Interviewer: The target is the RNA-binding protein KhpA from Elusimicrobiaceae: MKDMALYLLKALAVNGESIVMEEREEQDKIYLTTKVDPADKGKVIGKDGCIIKAVRTVLSAAASKQNKKVFLKIED

The starting nanobody is: EVQLVESGGGLVQPGGSLRLSCAASGFTFRYYIMSWVRQAPGKGLEWIGRIGYGGSADYNPSLESLVTISRDNSKNTLYLQMNSLRAEDTATYYCARNDYETGDPSDLDALGVWGQGTTVTVSS

Modelled complex:
């Protein structure tokens, strides 16, 4: 799950090489914690969260084959 | 230090209205989804709603006609307007910051920072 999330976020960020991602799984929940360059945070989130919601939707579709939920977090 | 401080609670008569405030500090407020949650005496947590980065809100369907969530990003403040209050709306009301983006807006596991709560009592 982490590799797909990194691919999508790196494509959206200006400074994609600075993105750090951690994945943690608890039972049926996948937690993705991401640090991005502060200058890219607005671009990754998008207007009214439209970008980050789309990213999470794609990840959730991929995870649903195994009945898992995705929790996506963007840190500063 | 990340803090959320609720205010505006108190005693209100049935049918009345009340606006709660949540003052946020220690983080970039506009970058977080914010939520309201309540807990009636002796009951579990009940999700009221959340408000997105640009002010678009999702509500618990059972409360949607009674509540309005708003935010003022220039003042780092979250608001809950409650109308037509009933005795069953007596609860401690919590402001919370959503640390995770999830597909289920009512999922309380997405909430990473909580305020201390403000108590609302609806009684004649």
């Amino acid at each position: 799950m982490k590799d797909m999330a990194l691919y999508l976020l790196k494509a959206l960020a200006v400074n994609g090489e600075s993105i750090v991602m951690e994945e943690r799984e608890e039972q049926d929940k996948i937690y993705l914690t991401t640090k991005v360059d502060p200058a890219d945070k607005g671009k990754v989130i998008g207007k009214d969260g439209c970008i980050i919601k789309a990213v999470r939707t794609v990840l959730s579709a991929a995870a649903s084959k195994q009945n898992k939920k995705v929790f996506l977090k963007i840190e500063d | 230090e990340v803090q959320l401080v609720e205010s505006g609670g108190g005693l209100v008569q049935p049918g009345g209205s009340l606006r709660l405030s949540c003052a946020a500090s220690g983080f970039t407020f506009r970058y977080y989804i914010m939520s309201w949650v309540r807990q009636a005496p002796g009951k579990g947590l009940e999700w009221i709603g959340r408000i997105g980065y640009g002010g678009s809100a999702d509500y618990n369907p059972s409360l949607e006609s009674l509540v309005t969530i708003s935010r003022d990003n220039s003042k780092n403040t979250l608001y809950l307007q409650m109308n037509s209050l009933r005795a069953e709306d007596t609860a401690t009301y919590y402001c919370a910051r959503n640390d995770y983006e999830t597909g289920d807006p009512s999922d309380l596991d997405a909430l990473g920072v909580w305020g201390q709560g403000t108590t609302v009592t609806v009684s004649s």

Where do they meet?

Designer: The site spans target helices bearing K41, I45, I52 and R56, and strands bearing K29, Y31 and K69 through K73, so it mixes positive charge with hydrophobic patches. The binder's CDR1 and CDR2 face the helices, while CDR3 mostly covers the strands. Numbering is sequential along each chain. All structures and binding effects here are computed, and none has been measured.

Interviewer: Does G103A in CDR3 reduce the binder's affinity?

Designer: No, predicted affinity seems to increase, and this mutant becomes the working design. Both residues only graze target R56, and binder D107 loses a salt bridge to target K69, so the contacts don't explain the gain. Alanine may stiffen the loop.

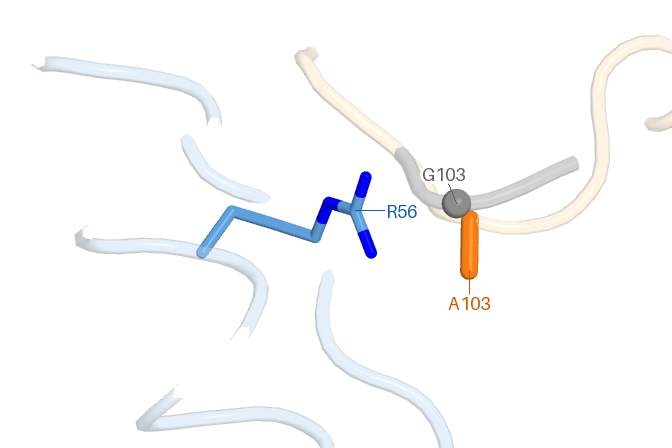
G103A beside target R56, with the old residue gray, the new one orange and the target blue. The close-ups each come from a single predicted structure, whose polar contacts are dashed; the discussion ignores those that don't recur across predictions.

Interviewer: Would Y31I with Y100D likely compromise the binder's hold?

Designer: Yes, severely, by prediction, with no reliable bound arrangement. Binder Y31 in CDR1 normally rests on target K41, G42 and I45, and Y100 in CDR3 on target Y31, F71, L72 and K73. Losing either ring could be responsible.

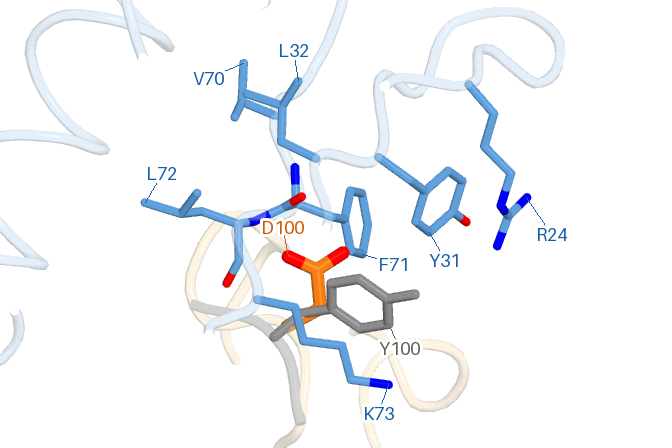
Y100D laid onto the earlier design's pose, near target Y31, F71, L72 and K73.

Interviewer: Would one anticipate weaker binding from the binder's Y31V alone?

Designer: Yes, weaker binding is expected, and the mutant's placement is uncertain. Valine is hydrophobic, but probably too short to cover target K41, G42 and I45 as tyrosine does.

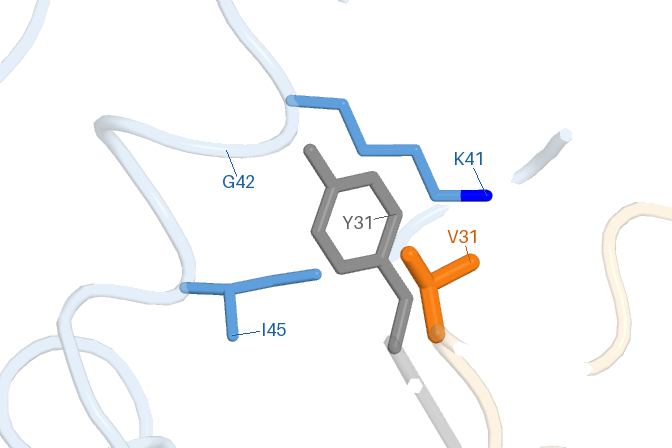
Binder Y31V beside target K41, G42 and I45.

Interviewer: Would R97Y, at the base of CDR3, help or hurt?

Designer: It is predicted to hurt badly, leaving no dependable pose. The arginine only brushes target D76, which hardly explains that. It may support the loop's shape.

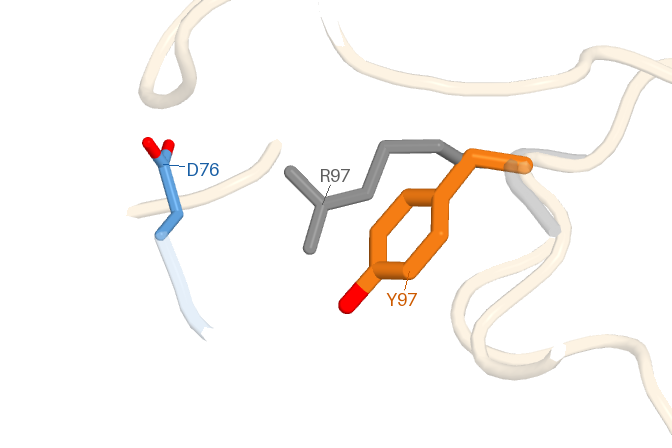
R97Y near target D76.

Interviewer: What happens to affinity with E101F in CDR3?

Designer: Computed affinity falls sharply, and no clear complex emerges. The glutamate lies against target I52, K53 and R56, forms a salt bridge with R56, and shares a backbone hydrogen bond with L72. Phenylalanine cannot pair with arginine's charge in that way, and its bulk may disturb the backbone bond.

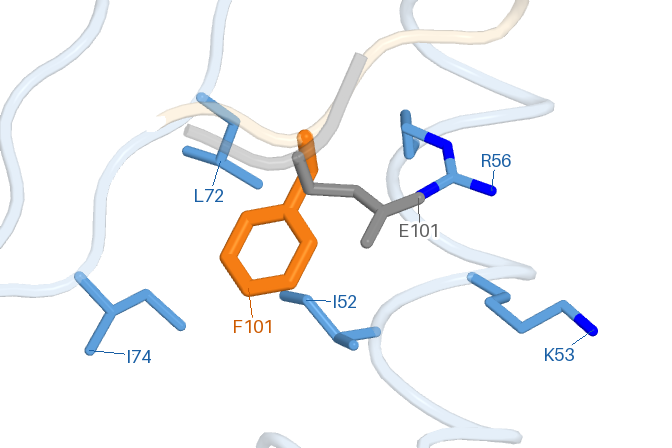
E101F among target I52, K53, R56 and L72.

Interviewer: Any binding penalty from G54A, D99N and E101D together?

Designer: None; the prediction is a bonus, and all three carry forward. In CDR2, A54 settles against target D48, which glycine scarcely reaches. In CDR3, position 99 loosens its contact with target K73, while the shorter D101 keeps the R56 salt bridge and L72 backbone bond but draws away from I52 and K53. Binder Y53 also loses contact with target I45 and D48, and binder R50 nears the like-charged target R56. This mutant alone cannot assign the credit.

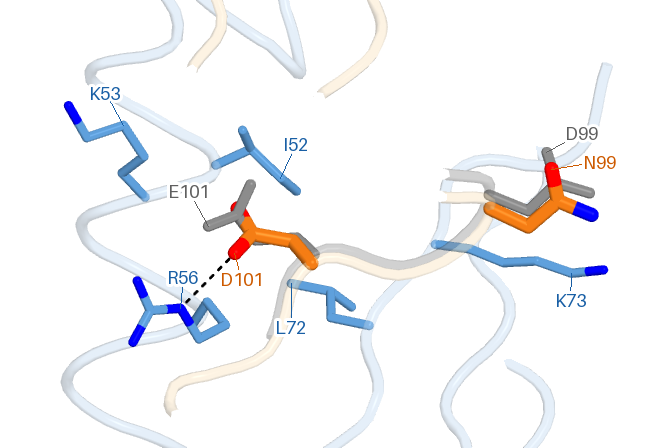
E101D and D99N with target I52, K53, R56, L72 and K73.

Interviewer: Does reversing one of those, N99D, reduce affinity?

Designer: No, modelled affinity seems to rise, so the working design takes D99. Either residue only skims target L72 and K73, but a negative charge plausibly suits the nearby lysine. Elsewhere, binder Y32 moves its hydrogen bond from target D76 to K41, binder Y53 regains target I45, and binder R97 loses a salt bridge to D76.

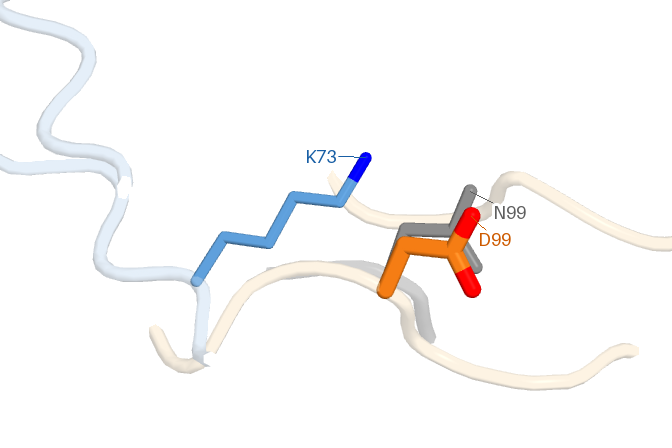
N99D beside target K73.

Interviewer: Would D99Y likely loosen the hold?

Designer: Yes, the predicted hold is far weaker, with no trustworthy pose. Although the aspartate makes little direct contact, tyrosine removes its charge near target K73 and adds a ring that may not fit.

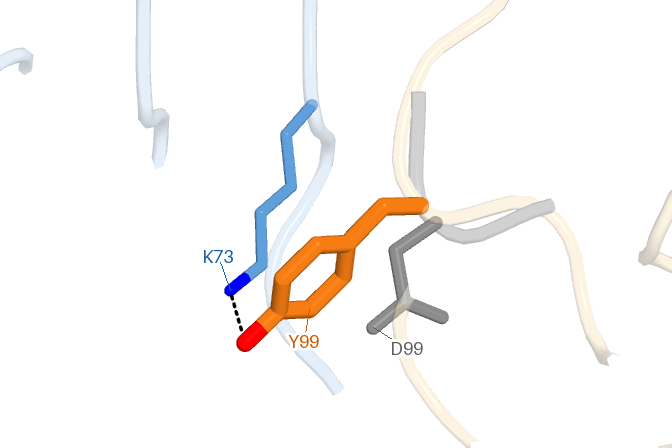
D99Y beside target K73.

Interviewer: Would one anticipate the D101E mutant binding less well than the working design?

Designer: Yes, weaker binding is expected. Glutamate keeps the salt bridge to target R56 and the backbone bond to L72, and adds packing against L72. Binder Y32 and R97 regain target D76, and binder R50 no longer sits close to R56. Those contacts look favorable and don't explain the loss. Perhaps the shorter acid makes the same bonds with less flexibility to give up.

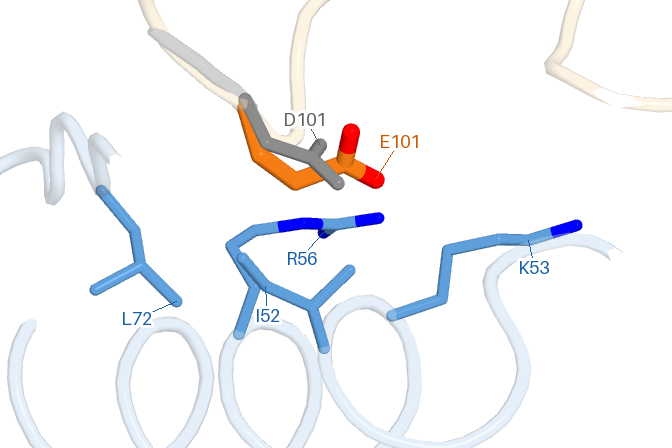
D101E with target I52, K53, R56 and L72.

Interviewer: Would D101Q help or hurt?

Designer: Hurt, greatly, in the prediction, and the binder has no settled placement. Glutamine is about glutamate's size but neutral, so its larger penalty suggests that the charge facing target R56 matters more than length.

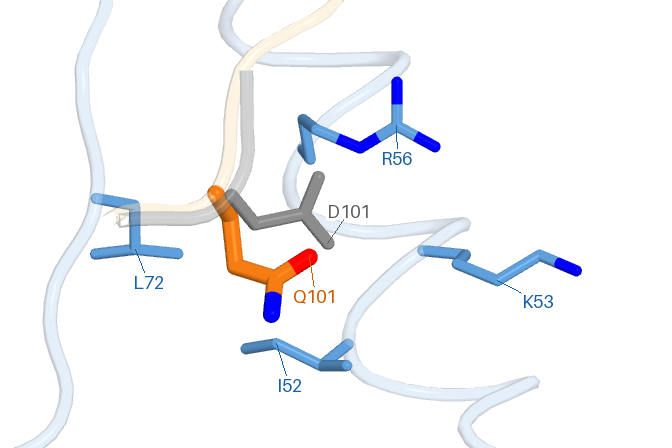
D101Q with target I52, K53, R56 and L72.

Interviewer: What happens to affinity when Y100F and A103G come together?

Designer: Predicted affinity drops steeply, without a credible pose. F100 keeps the ring that lies on target Y31 and F71 through K73, but lacks the hydroxyl. G103 gives up the alanine favored earlier, which lightly touches target R56 and S60. Either or both could matter.

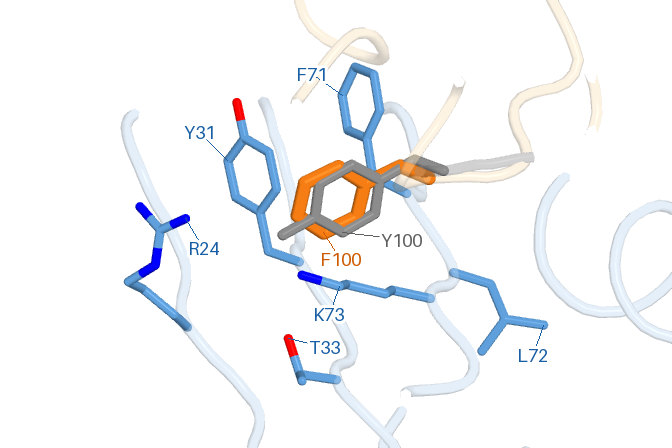
Y100F near target R24, Y31, F71 and K73.

Interviewer: Any penalty from A103G paired with D104Y?

Designer: None; computed binding improves, and both join the working design. D104 has no stable target contact, whereas Y104 leans on target K69, as aromatic rings often do along lysine side chains. G103 just grazes target R56 and V70. Binder T102 gains a hydrogen bond to the V70 backbone, and binder A110 replaces D109 against target F71. Glycine may let CDR3 adjust around the new ring, but neither mutation is isolated here.

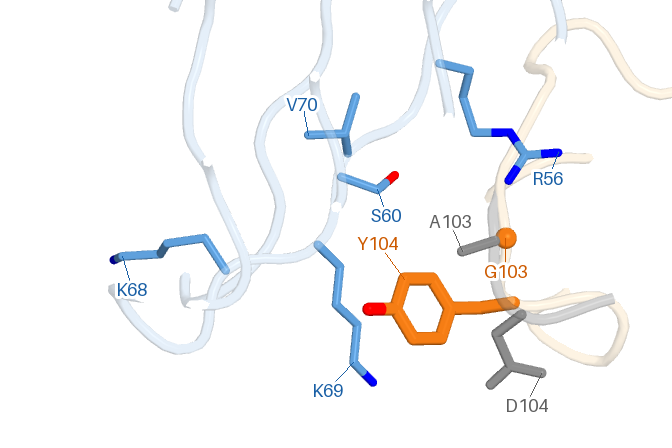
A103G and D104Y with target R56, S60, K69 and V70.

Interviewer: Would T102Y with D107L, both in CDR3, likely compromise the hold?

Designer: Yes, the modelled hold suffers greatly, and the pose becomes uncertain. Both original residues lie against target F71, with T102 bonding to the V70 backbone and D107 forming a salt bridge with target K29. Tyrosine may crowd the first spot, and leucine removes the charge from the second.

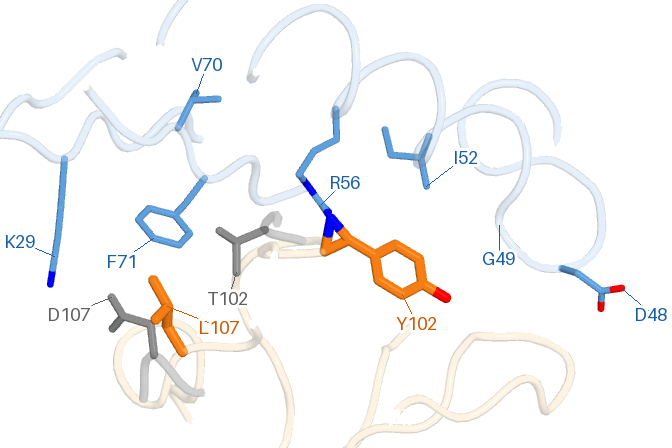
T102Y and D107L with target K29, R56, V70 and F71.

Interviewer: Would one anticipate poorer binding from A110Y, further along CDR3?

Designer: Yes, much poorer binding is predicted. Tyrosine still meets target F71, but binder D107 loses its contact there, and binder Y53 loses target D48. The larger side chain may shift the binder out of its fit.

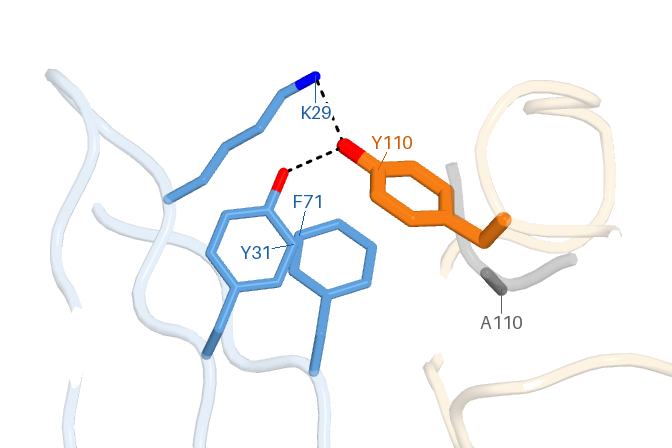
A110Y near target K29, Y31 and F71.

Interviewer: Would Y53F in CDR2 help or hurt?

Designer: It is expected to hurt a great deal, with no convincing complex. Y53 spreads over target I45, D48, G49 and I52. Only the hydroxyl is removed, so it seems important, although no hydrogen bond is evident to explain why.

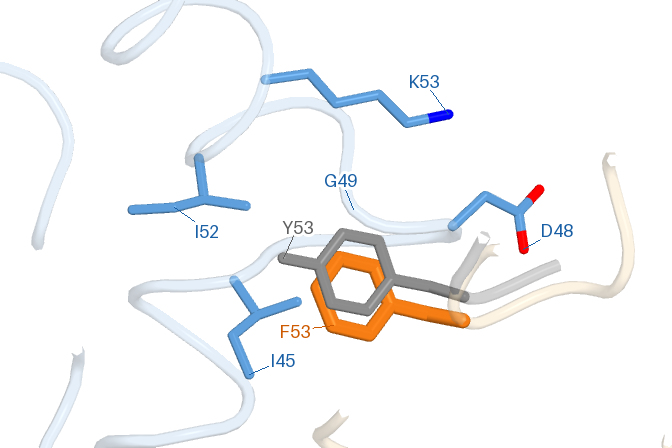
Y53F among target I45, D48, G49 and I52.

Interviewer: What happens to affinity with Y32F and Y100N?

Designer: Computed affinity falls a long way, and the binder cannot be placed reliably. F32 in CDR1 cannot make tyrosine's hydrogen bond to target K41, and N100 lacks the broad ring that covers the target's strands. Their effects can't be separated.

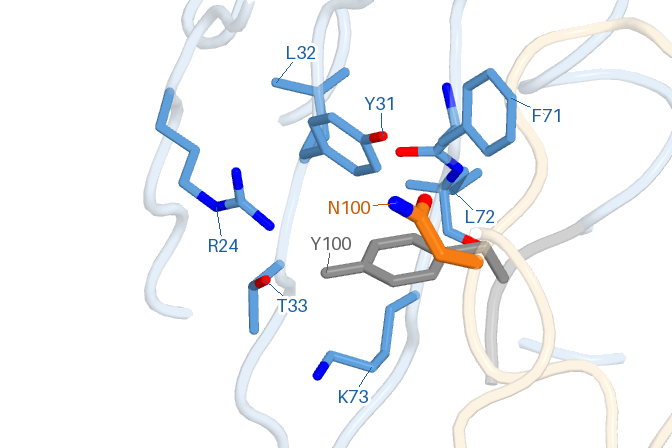
Y100N laid onto the earlier design's pose, near target Y31, F71, L72 and K73.

Interviewer: Does combining D99Q, Y100R and G103R reduce affinity?

Designer: Yes, predicted affinity decreases drastically, with no well-defined pose. CDR3 loses an acid and a ring while gaining two positive charges near target K73 and R56. Repulsion and lost packing are both plausible causes.

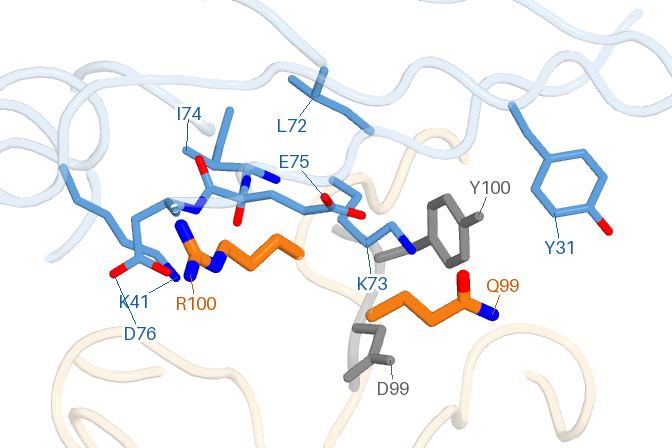
Y100R and D99Q laid onto the earlier design's pose, near target Y31, K41, L72 and K73.

Interviewer: Which design comes out best overall?

Designer: The one that differs from the start by G54A, E101D and D104Y, and it is predicted to bind far better, with a confidently modelled interface: EVQLVESGGGLVQPGGSLRLSCAASGFTFRYYIMSWVRQAPGKGLEWIGRIGYAGSADYNPSLESLVTISRDNSKNTLYLQMNSLRAEDTATYYCARNDYDTGYPSDLDALGVWGQGTTVTVSS

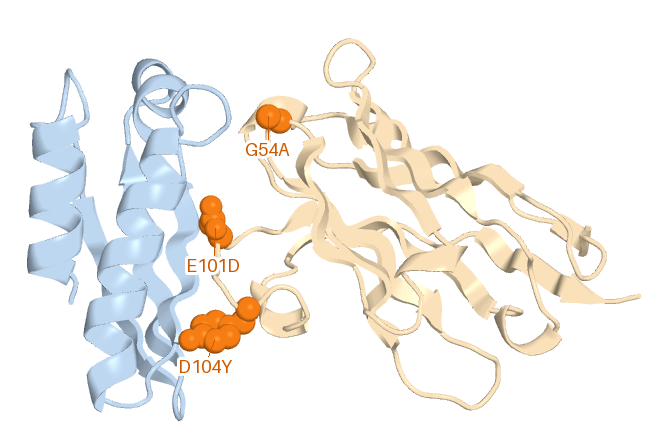
The final complex, with the target pale blue, the binder pale orange and the side chains that differ from the start as orange spheres.

Interviewer: What does this target want from a binder?

Designer: The predictions favor tyrosines on its exposed patches and acids beside its basic residues. Binder Y31 and Y53 cover the region around target I45, and valine at 31 or phenylalanine at 53 falls short. Binder Y100 covers the strands, Y32 bonds to target K41 and Y104 rests on target K69, though the evidence for those three comes from combined mutations.

Position 101 favors an acid facing target R56, with aspartate ahead of glutamate, while its backbone pairs with target L72. Aspartate is also preferred at 99. In the best model, binder D107 and D109 pair with target K29, T102 bonds to the target's V70 backbone, and A54 fits against target D48.

The predictions disfavor bulky rings at binder positions 97, 99, 101 and 110, neutralizing the acids at 99 and 101, and probably adding positive charge to CDR3, which faces an already positive surface.